Mutating an antibody Fv against a YheE family protein

The target is a YheE family protein from Bacillaceae (residues unprefixed): MLTYFNIEKTLFKSQFSERYQFVLNYKGKDFKGLYHNGEIMWFNPQPLNSLKEKHFDKIESQVHKKMKAQLLH

The starting Fv (H: for heavy, L: for light, each chain numbered sequentially): VH: QVQLVQSGSELKKPGASVKVSCKASGYTFTDYYMNWVRQAPGQGLEWMGWILTYNGEPTYAQGFTGRFVFSLDTSVSTAYLQISSLKAEDTAVYYCARQPFFSSKNRDGPDYMDVWGQGTTVTVSS VL: DIQMTQSPSTLSASVGDRVTITCRASQSVSIGLAWYQQKPGKAPKLLIYKASNLQSGVPSRFSGSGSGTEFTLTISSLQPDDFATYYCQQNYDKYITFGQGTKLEIK

In silico complex, binder last:
Amino acid sequence: MLTYFNIEKTLFKSQFSERYQFVLNYKGKDFKGLYHNGEIMWFNPQPLNSLKEKHFDKIESQVHKKMKAQLLH
Amino acid sequence: QVQLVQSGSELKKPGASVKVSCKASGYTFTDYYMNWVRQAPGQGLEWMGWILTYNGEPTYAQGFTGRFVFSLDTSVSTAYLQISSLKAEDTAVYYCARQPFFSSKNRDGPDYMDVWGQGTTVTVSS
Amino acid sequence: DIQMTQSPSTLSASVGDRVTITCRASQSVSIGLAWYQQKPGKAPKLLIYKASNLQSGVPSRFSGSGSGTEFTLTISSLQPDDFATYYCQQNYDKYITFGQGTKLEIK
Repeated sequence: MLTYFNIEKTLFKSQFSERYQFVLNYKGKDFKGLYHNGEIMWFNPQPLNSLKEKHFDKIESQVHKKMKAQLLH
Repeated sequence: QVQLVQSGSELKKPGASVKVSCKASGYTFTDYYMNWVRQAPGQGLEWMGWILTYNGEPTYAQGFTGRFVFSLDTSVSTAYLQISSLKAEDTAVYYCARQPFFSSKNRDGPDYMDVWGQGTTVTVSS
Repeated sequence: DIQMTQSPSTLSASVGDRVTITCRASQSVSIGLAWYQQKPGKAPKLLIYKASNLQSGVPSRFSGSGSGTEFTLTISSLQPDDFATYYCQQNYDKYITFGQGTKLEIK
């Protein structure tokens, strides 16, 4: 599914609530985004520019799963 | 009303510096990219880069990594473009333009430069 | 960087004409393309996003099509208010790029 998923940095406090910047690889392509309050905001290049909706939905499900696991640690 | 209001026109000499402001209102400032776009007289639009308003992290287009600095003051919902060591070639209109992040919650909405400031003319002449 | 090339550079047409402007990307940008309109002395205005979606408040005579490397903006019946310069822009890549612009002159 994802080749890798990493939290690059945690951003918070002076701006509002915590935000997590992440990077992932899916089928040889890197995607980056921001996880905030259980929502995903994608940086360019965002996945739907290059992927079909089914693959995008799989990536979003995996991001939620990975973030939930990382935040519980 | 969503609005970006830029500072007024500037007349500068070569070697000086200028700081253009872009004040946002009517939306949550930290939830968008802020782009800077240059347009020299009679020329097309040139993307200079953006700044991520939630953390102040800039990305500069190739050719804009030296004398050009993006910054923010989130307490007043304002983005800044500073140009140092001004050259005649810097004569242009400078636009700020907000850009939503792409989100599955707003999948059908525009994640493009949907609101633009009015532009700030910077003229550099001896 | 992904280069965006528009054609024609200048287009003259009459009110009521059907007008087509093309934009070609140096590599695939999928549907990651927008069209902007700019009138003299004014900021650009978003017309079309994701290749074919009409921005709110834009007249229905404007339409966009294409994917990959070839894109078109069409004005089905040209109006006097459509005199402007039109730019395509890709946001597929990390670095955004604009086409060089197409100036539409109304006879």

All structures and binding effects here are computed predictions, not measurements.

Where does the mutant with H:L52N and H:F102L stand relative to the starting design? Behind it in predicted binding, so the start remains the current lead. H:Leu52 rests against Phe43, which the polar asparagine only grazes. H:Leu102 keeps the backbone hydrogen bond with Trp42 but loses the phenylalanine's contacts with Leu48 and Phe56. Reduced nonpolar contact may be the cost, though neither mutation can be singled out.

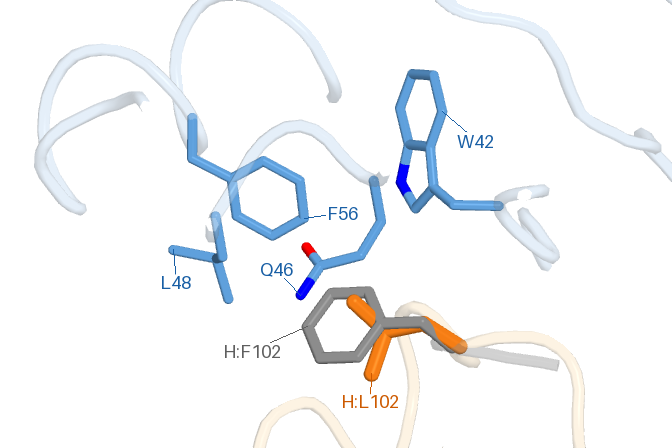
H:F102L beside target Trp42, Gln46, Leu48 and Phe56, with the old side chain gray, the new one orange and the target's residues blue. Throughout, dashed lines are the polar contacts of just the one model drawn; some don't hold up in repeat predictions, and the text doesn't count them.

In which direction do H:F101L and H:D111N shift affinity? Neither; predicted affinity is about unchanged, and the lead stays. Leucine at H:101 lies against Met41 and Phe43 as phenylalanine does, suggesting that either hydrophobic side chain can serve. H:Asn111 gives up only a faint touch on Gln46.

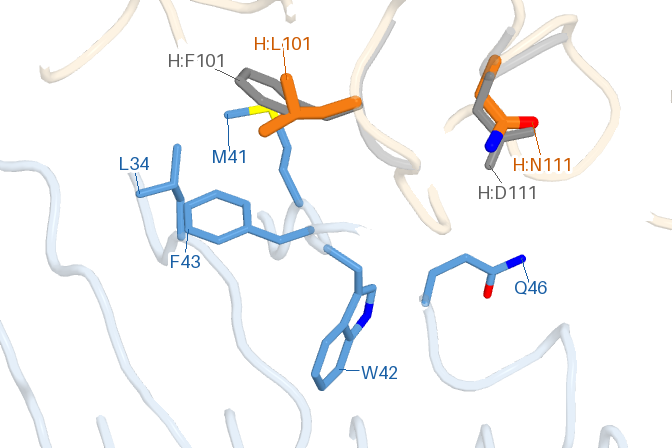
H:F101L and H:D111N with target Met41, Phe43 and Gln46.

If the binder carried H:T53N and H:D111L, would its binding get stronger? No, it is predicted to weaken greatly. Neither residue at H:53 steadily touches the target, and H:Asp111 only brushes Gln46, so the direct contacts do not explain so large a drop. Elsewhere, H:Ser104 leaves Phe56 and L:Asn91 loses its backbone hydrogen bond to Asn44, possibly reflecting shifted loops.

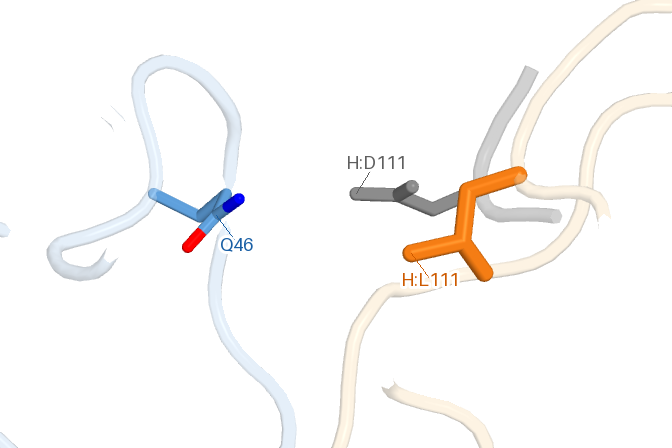
H:D111L near target Gln46.

Which word fits binding with H:W50H and L:S30F: stronger or weaker? Neither; it is modelled as about equal, and the pair is not kept. Histidine at H:50 loses the larger tryptophan's contact with Asn44. L:Phe30 trades serine's hydrogen bond to the Asn49 backbone for packing against Ser50. These changes may be minor or may offset each other.

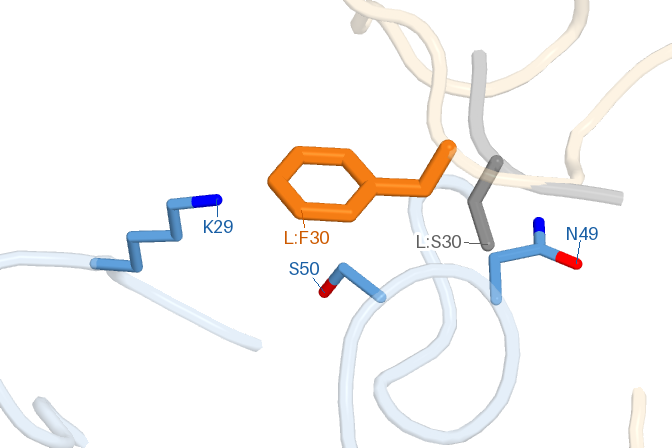
L:S30F near target Lys29, Asn49 and Ser50.

True or false: with H:F102L and L:G32A, the binder no longer binds as well as the current lead? False; it is predicted to bind better and becomes the lead. This time H:Leu102 retains the contacts with Trp42, Gln46, Leu48 and Phe56, along with the backbone bond to Trp42. L:Ala32, like glycine, only grazes Asn49. Nearby, H:Phe101 reaches Trp42, H:Ser103 bonds to Glu39, and H:Ser104 leaves Phe56 and Glu60 to pair with the Ile40 backbone, while H:Lys105 loses its salt bridge to Glu39. A closer fit along this target strand may explain the gain, which belongs to the pair.

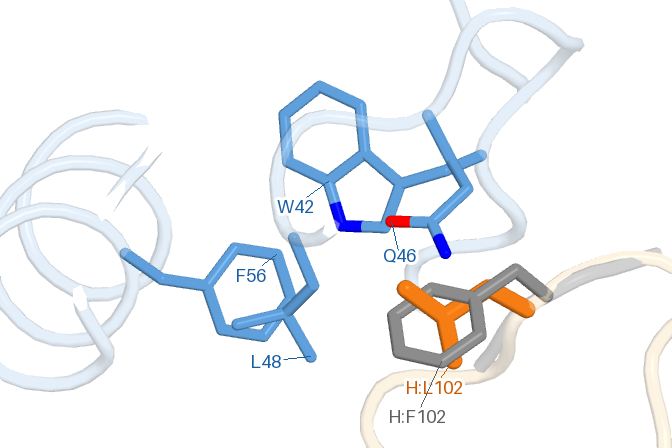
H:F102L among target Trp42, Gln46, Leu48 and Phe56.

Where does the mutant with H:D31H and H:Y54H stand against the current lead? Behind it, by prediction. H:His31 still touches and hydrogen bonds to Arg19, but a mostly neutral histidine does not reproduce aspartate's salt bridge. H:His54 keeps the contacts with Leu11, Leu34 and Phe43 while losing tyrosine's bond to Gln21. The missing charge pair is one plausible cause.

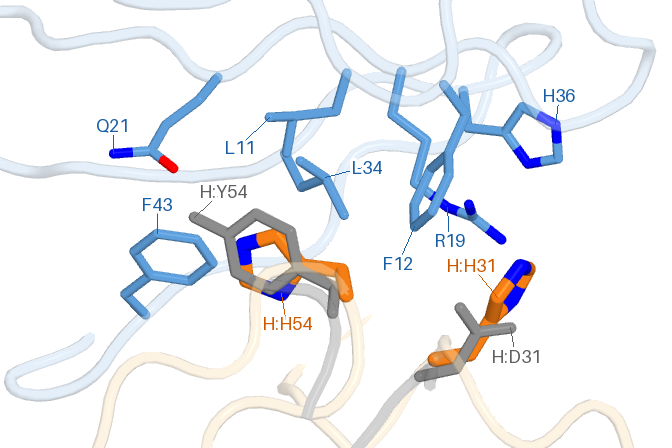
H:D31H and H:Y54H with target Leu11, Arg19, Gln21, Leu34 and Phe43.

Which way do H:W50Q and L:N91Y move affinity? Downward; affinity is expected to drop. Glutamine at H:50 lacks tryptophan's contact with Asn44, and L:Tyr91 loses asparagine's hydrogen bond to that same residue, keeping the backbone bond to Asn49. Withdrawing both partners probably loosens the hold on this target loop.

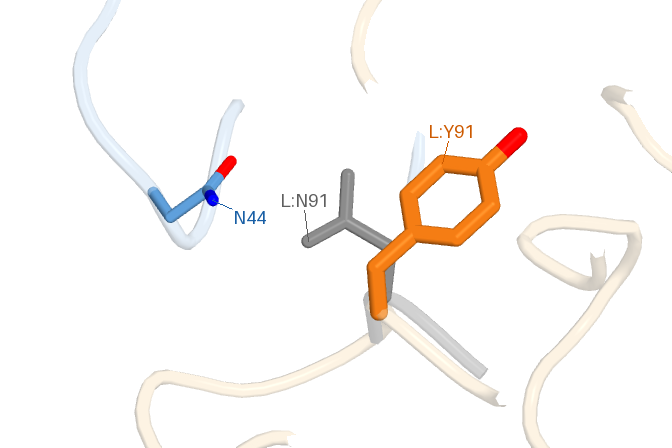
L:N91Y beside target Asn44.

Would binding get stronger with H:Y33S and L:N91S? No, it is predicted to weaken instead. H:Ser33 bonds to Asn44, replacing tyrosine's bond to that residue's backbone, and L:Ser91 switches its side-chain bond from Asn44 to Asn49. The salt bridge from H:Asp31 to Arg19 also disappears. The short serines find partners, but perhaps at the price of a shifted fit.

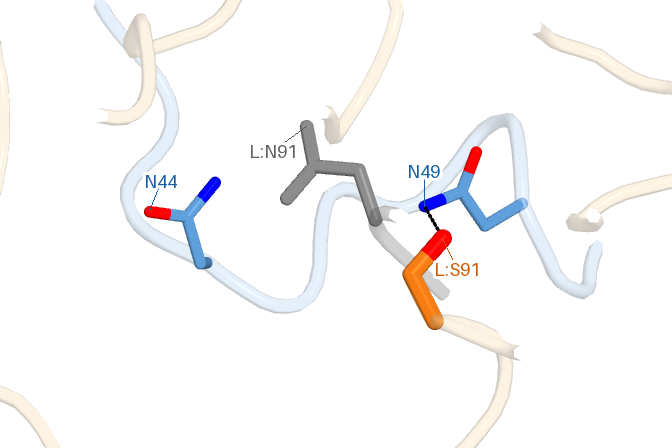
L:N91S with target Asn44 and Asn49.

Is binding with H:Y33V and H:S103V stronger or weaker? Much weaker by prediction, with no reliable bound arrangement to inspect. In the current lead, H:Tyr33 bonds to the Asn44 backbone and H:Ser103 to Glu39. Valine has no hydroxyl for either job, which offers a tentative explanation.

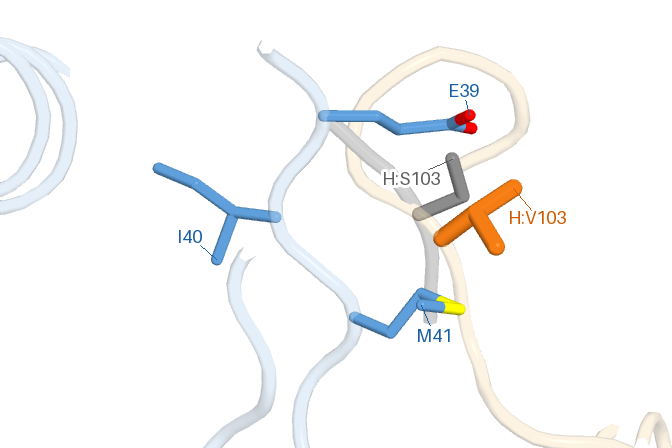
H:S103V near target Glu39, Ile40 and Met41.

True or false: with H:Y33P and L:S30N, binding falls short of the current lead? True; it is predicted to be far poorer, and the binder cannot be placed with confidence. The original side chains bond to the backbones of Asn44 and Asn49, respectively. Proline cannot donate such a bond and constrains its own backbone, making it the likelier suspect on chemistry alone.

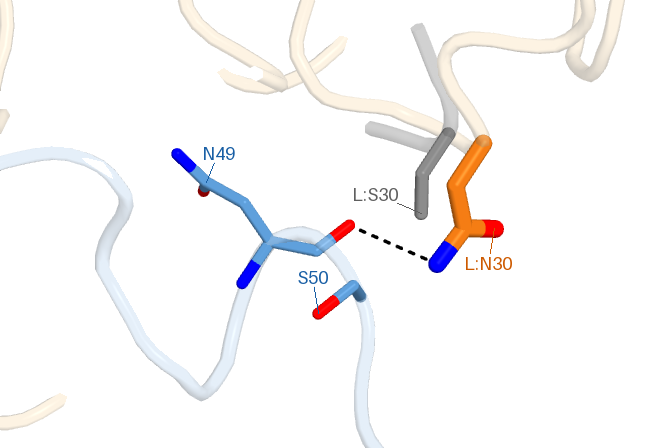
L:S30N near target Asn49 and Ser50.

Where do H:W50H and H:S104H put the binder relative to the current lead? Behind it in computed binding. H:His50 again loses touch with Asn44. H:Ser104 nestles against Ile40, bonding to its backbone through both main chain and hydroxyl, and histidine exchanges all this for a bond to Glu60. Neighboring contacts with Glu39 also go, suggesting that the bulkier ring lifts the loop off the strand.

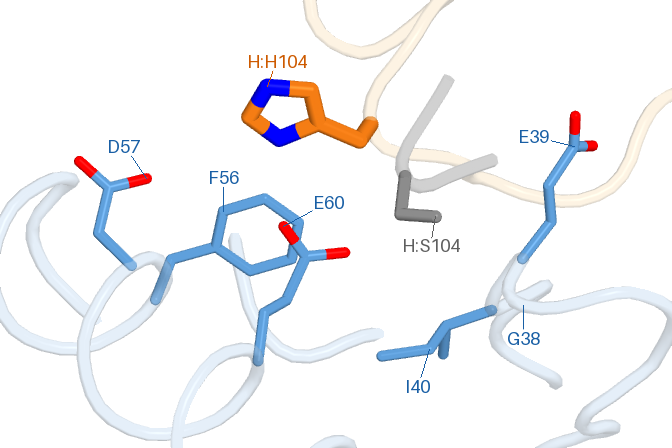
H:S104H with target Glu39, Ile40, Phe56 and Glu60.

In which direction do H:S104T and H:R107Y shift affinity? Steeply downward, by prediction, and no dependable complex emerges. In the current lead, H:Arg107 lies against Leu48 and Phe56 and forms salt bridges with Glu53, Asp57 and Glu60. Uncharged tyrosine probably suits that acidic helix face poorly, though threonine's extra methyl could also crowd Ile40.

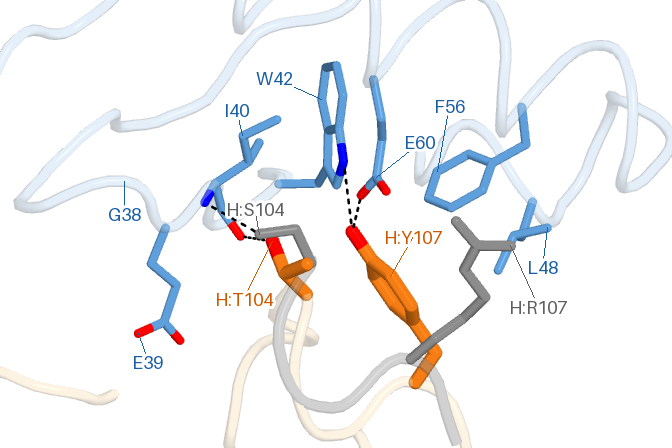
H:S104T and H:R107Y with target Ile40, Leu48, Phe56 and Glu60.

If the binder carried H:Y54T and L:S30N, would binding get stronger? Yes, it is predicted to strengthen, and both mutations are carried forward. H:Thr54 still touches Leu11 and Leu34, giving up tyrosine's contacts with Phe43 and Gln21. L:Asn30 preserves the bond to the Asn49 backbone. H:Phe101 now reaches Leu34 and H:Tyr33 settles against Asn44, so the pair may let other residues sit closer.

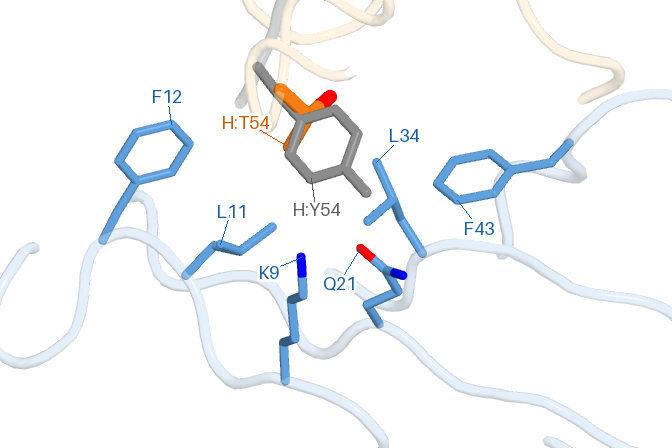
H:Y54T among target Leu11, Gln21, Leu34 and Phe43.

Which describes binding with H:T30L and H:F101Y: stronger or weaker? Weaker, by a large predicted margin. H:Leu30 keeps threonine's contact with Phe12 and adds Arg19. H:Tyr101 stays against Leu34, Met41 and Phe43 but loses Trp42, while H:Leu102 parts from Leu48. The added hydroxyl may fit this nonpolar patch badly, although its effect is not isolated.

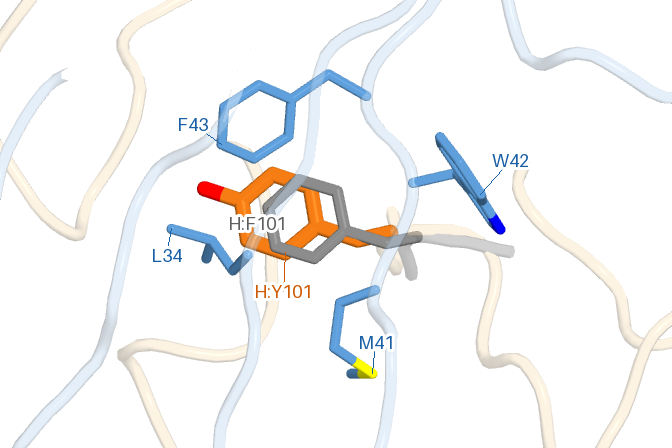
H:F101Y among target Leu34, Met41, Trp42 and Phe43.

True or false: with H:L52I and H:K105E, the binder no longer matches the current lead? False; it is expected to bind about as well, and the lead is unchanged. Isoleucine at H:52 keeps the contact with Phe43. H:Glu105 loses lysine's bond to the Asn37 backbone but still lies against Glu39 despite their like charges, suggesting that charge matters little here.

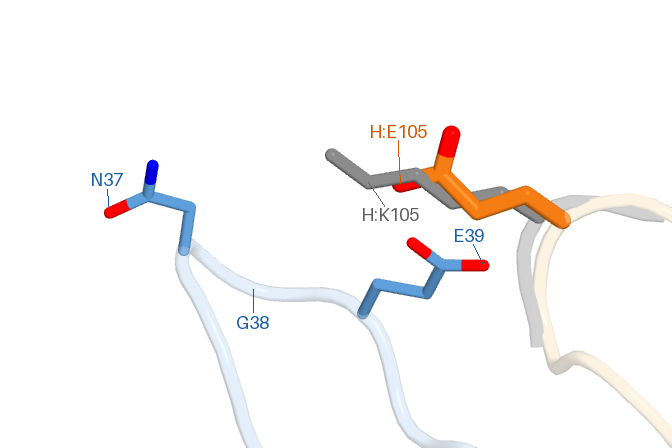
H:K105E near target Asn37, Gly38 and Glu39.

Where does the mutant with H:S104K and H:K105R stand against the current lead? Far behind in predicted binding. H:Lys104 touches Glu60 but abandons serine's bonds to Ile40, and H:Arg105 keeps no steady hold on Asn37 or Glu39. H:Leu102 also loses packing against Trp42 and Phe56. As with histidine, a large residue at H:104 seems to unseat the loop.

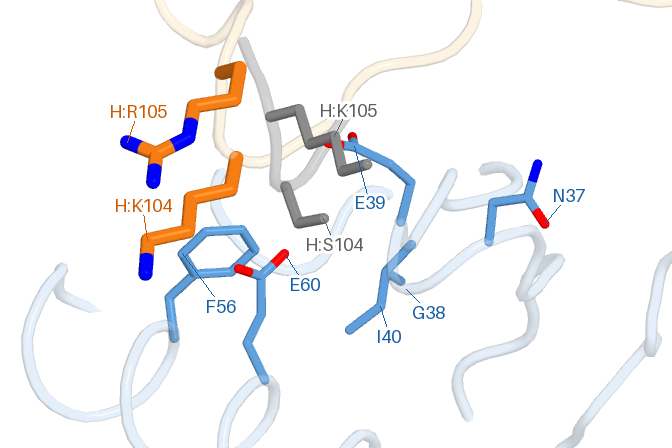
H:S104K and H:K105R with target Asn37, Glu39, Ile40 and Glu60.

Which way do H:Y33H and H:K105L move affinity? Upward; predicted affinity rises, and this mutant takes the lead. H:His33 keeps tyrosine's contact with Asn44 and the bond to its backbone, and adds Phe43. H:Leu105 drops the bond to Asn37 but remains against Glu39. The light chain gains packing against Asn44, Asn49 and Ser50, so a snugger overall fit may underlie the pair's benefit.

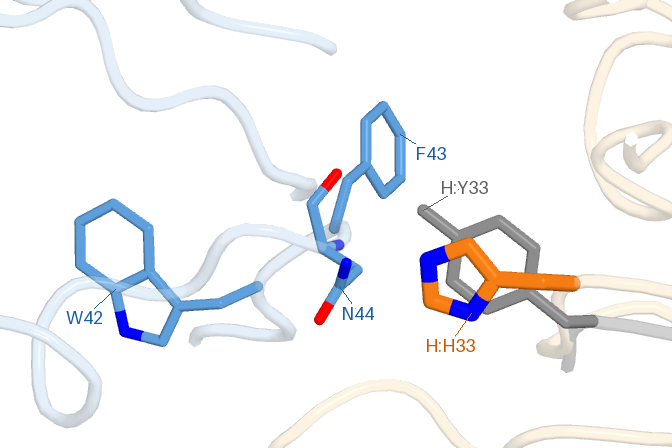
H:Y33H beside target Trp42, Phe43 and Asn44.

The best design combines H:Y33H, H:Y54T, H:F102L, H:K105L, L:S30N and L:G32A. It has a confidently modelled interface and is predicted to bind far better than the start.

Its sequence is: VH: QVQLVQSGSELKKPGASVKVSCKASGYTFTDYHMNWVRQAPGQGLEWMGWILTTNGEPTYAQGFTGRFVFSLDTSVSTAYLQISSLKAEDTAVYYCARQPFLSSLNRDGPDYMDVWGQGTTVTVSS VL: DIQMTQSPSTLSASVGDRVTITCRASQSVNIALAWYQQKPGKAPKLLIYKASNLQSGVPSRFSGSGSGTEFTLTISSLQPDDFATYYCQQNYDKYITFGQGTKLEIK

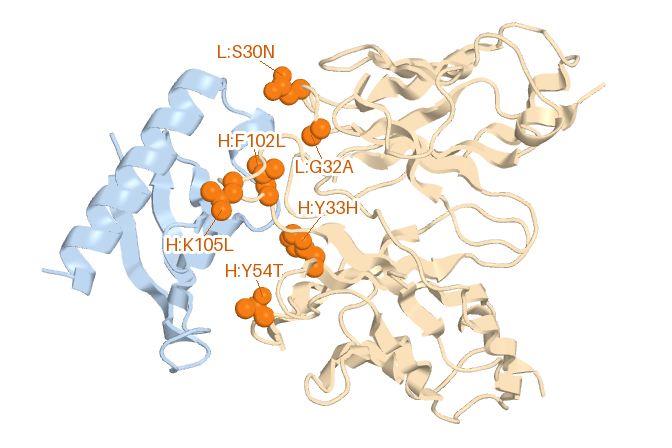
The whole final complex, with the target pale blue, the binder pale orange and side chains that differ from the start as orange spheres.

What does this target want from a binder? The predictions favor a third heavy-chain loop lying along the strand from Glu39 to Trp42, with backbone bonds from H:102 and H:104. That arrangement goes with phenylalanine or leucine at H:101, leucine at H:102, and small, hydrogen-bonding serines at H:103 and H:104. They also favor complementary charges, with H:Arg107 facing the acidic helix and H:Asp31 facing Arg19, whereas H:105 needs no charge.

Around Phe43 and Asn44, the favored residues are a hydrogen-bonding ring at H:33, a branched hydrophobic side chain at H:52 and asparagine at L:91. Threonine suffices at H:54, while asparagine at L:30 and alanine at L:32 suit Asn49.

Because the mutations come in pairs, the cautions are inferences. The predictions argue against enlarging H:Ser104, adding a hydroxyl at H:101, removing the charge at H:31 or H:107, putting serine, valine or proline at H:33, or stripping several partners from Asn44 at once.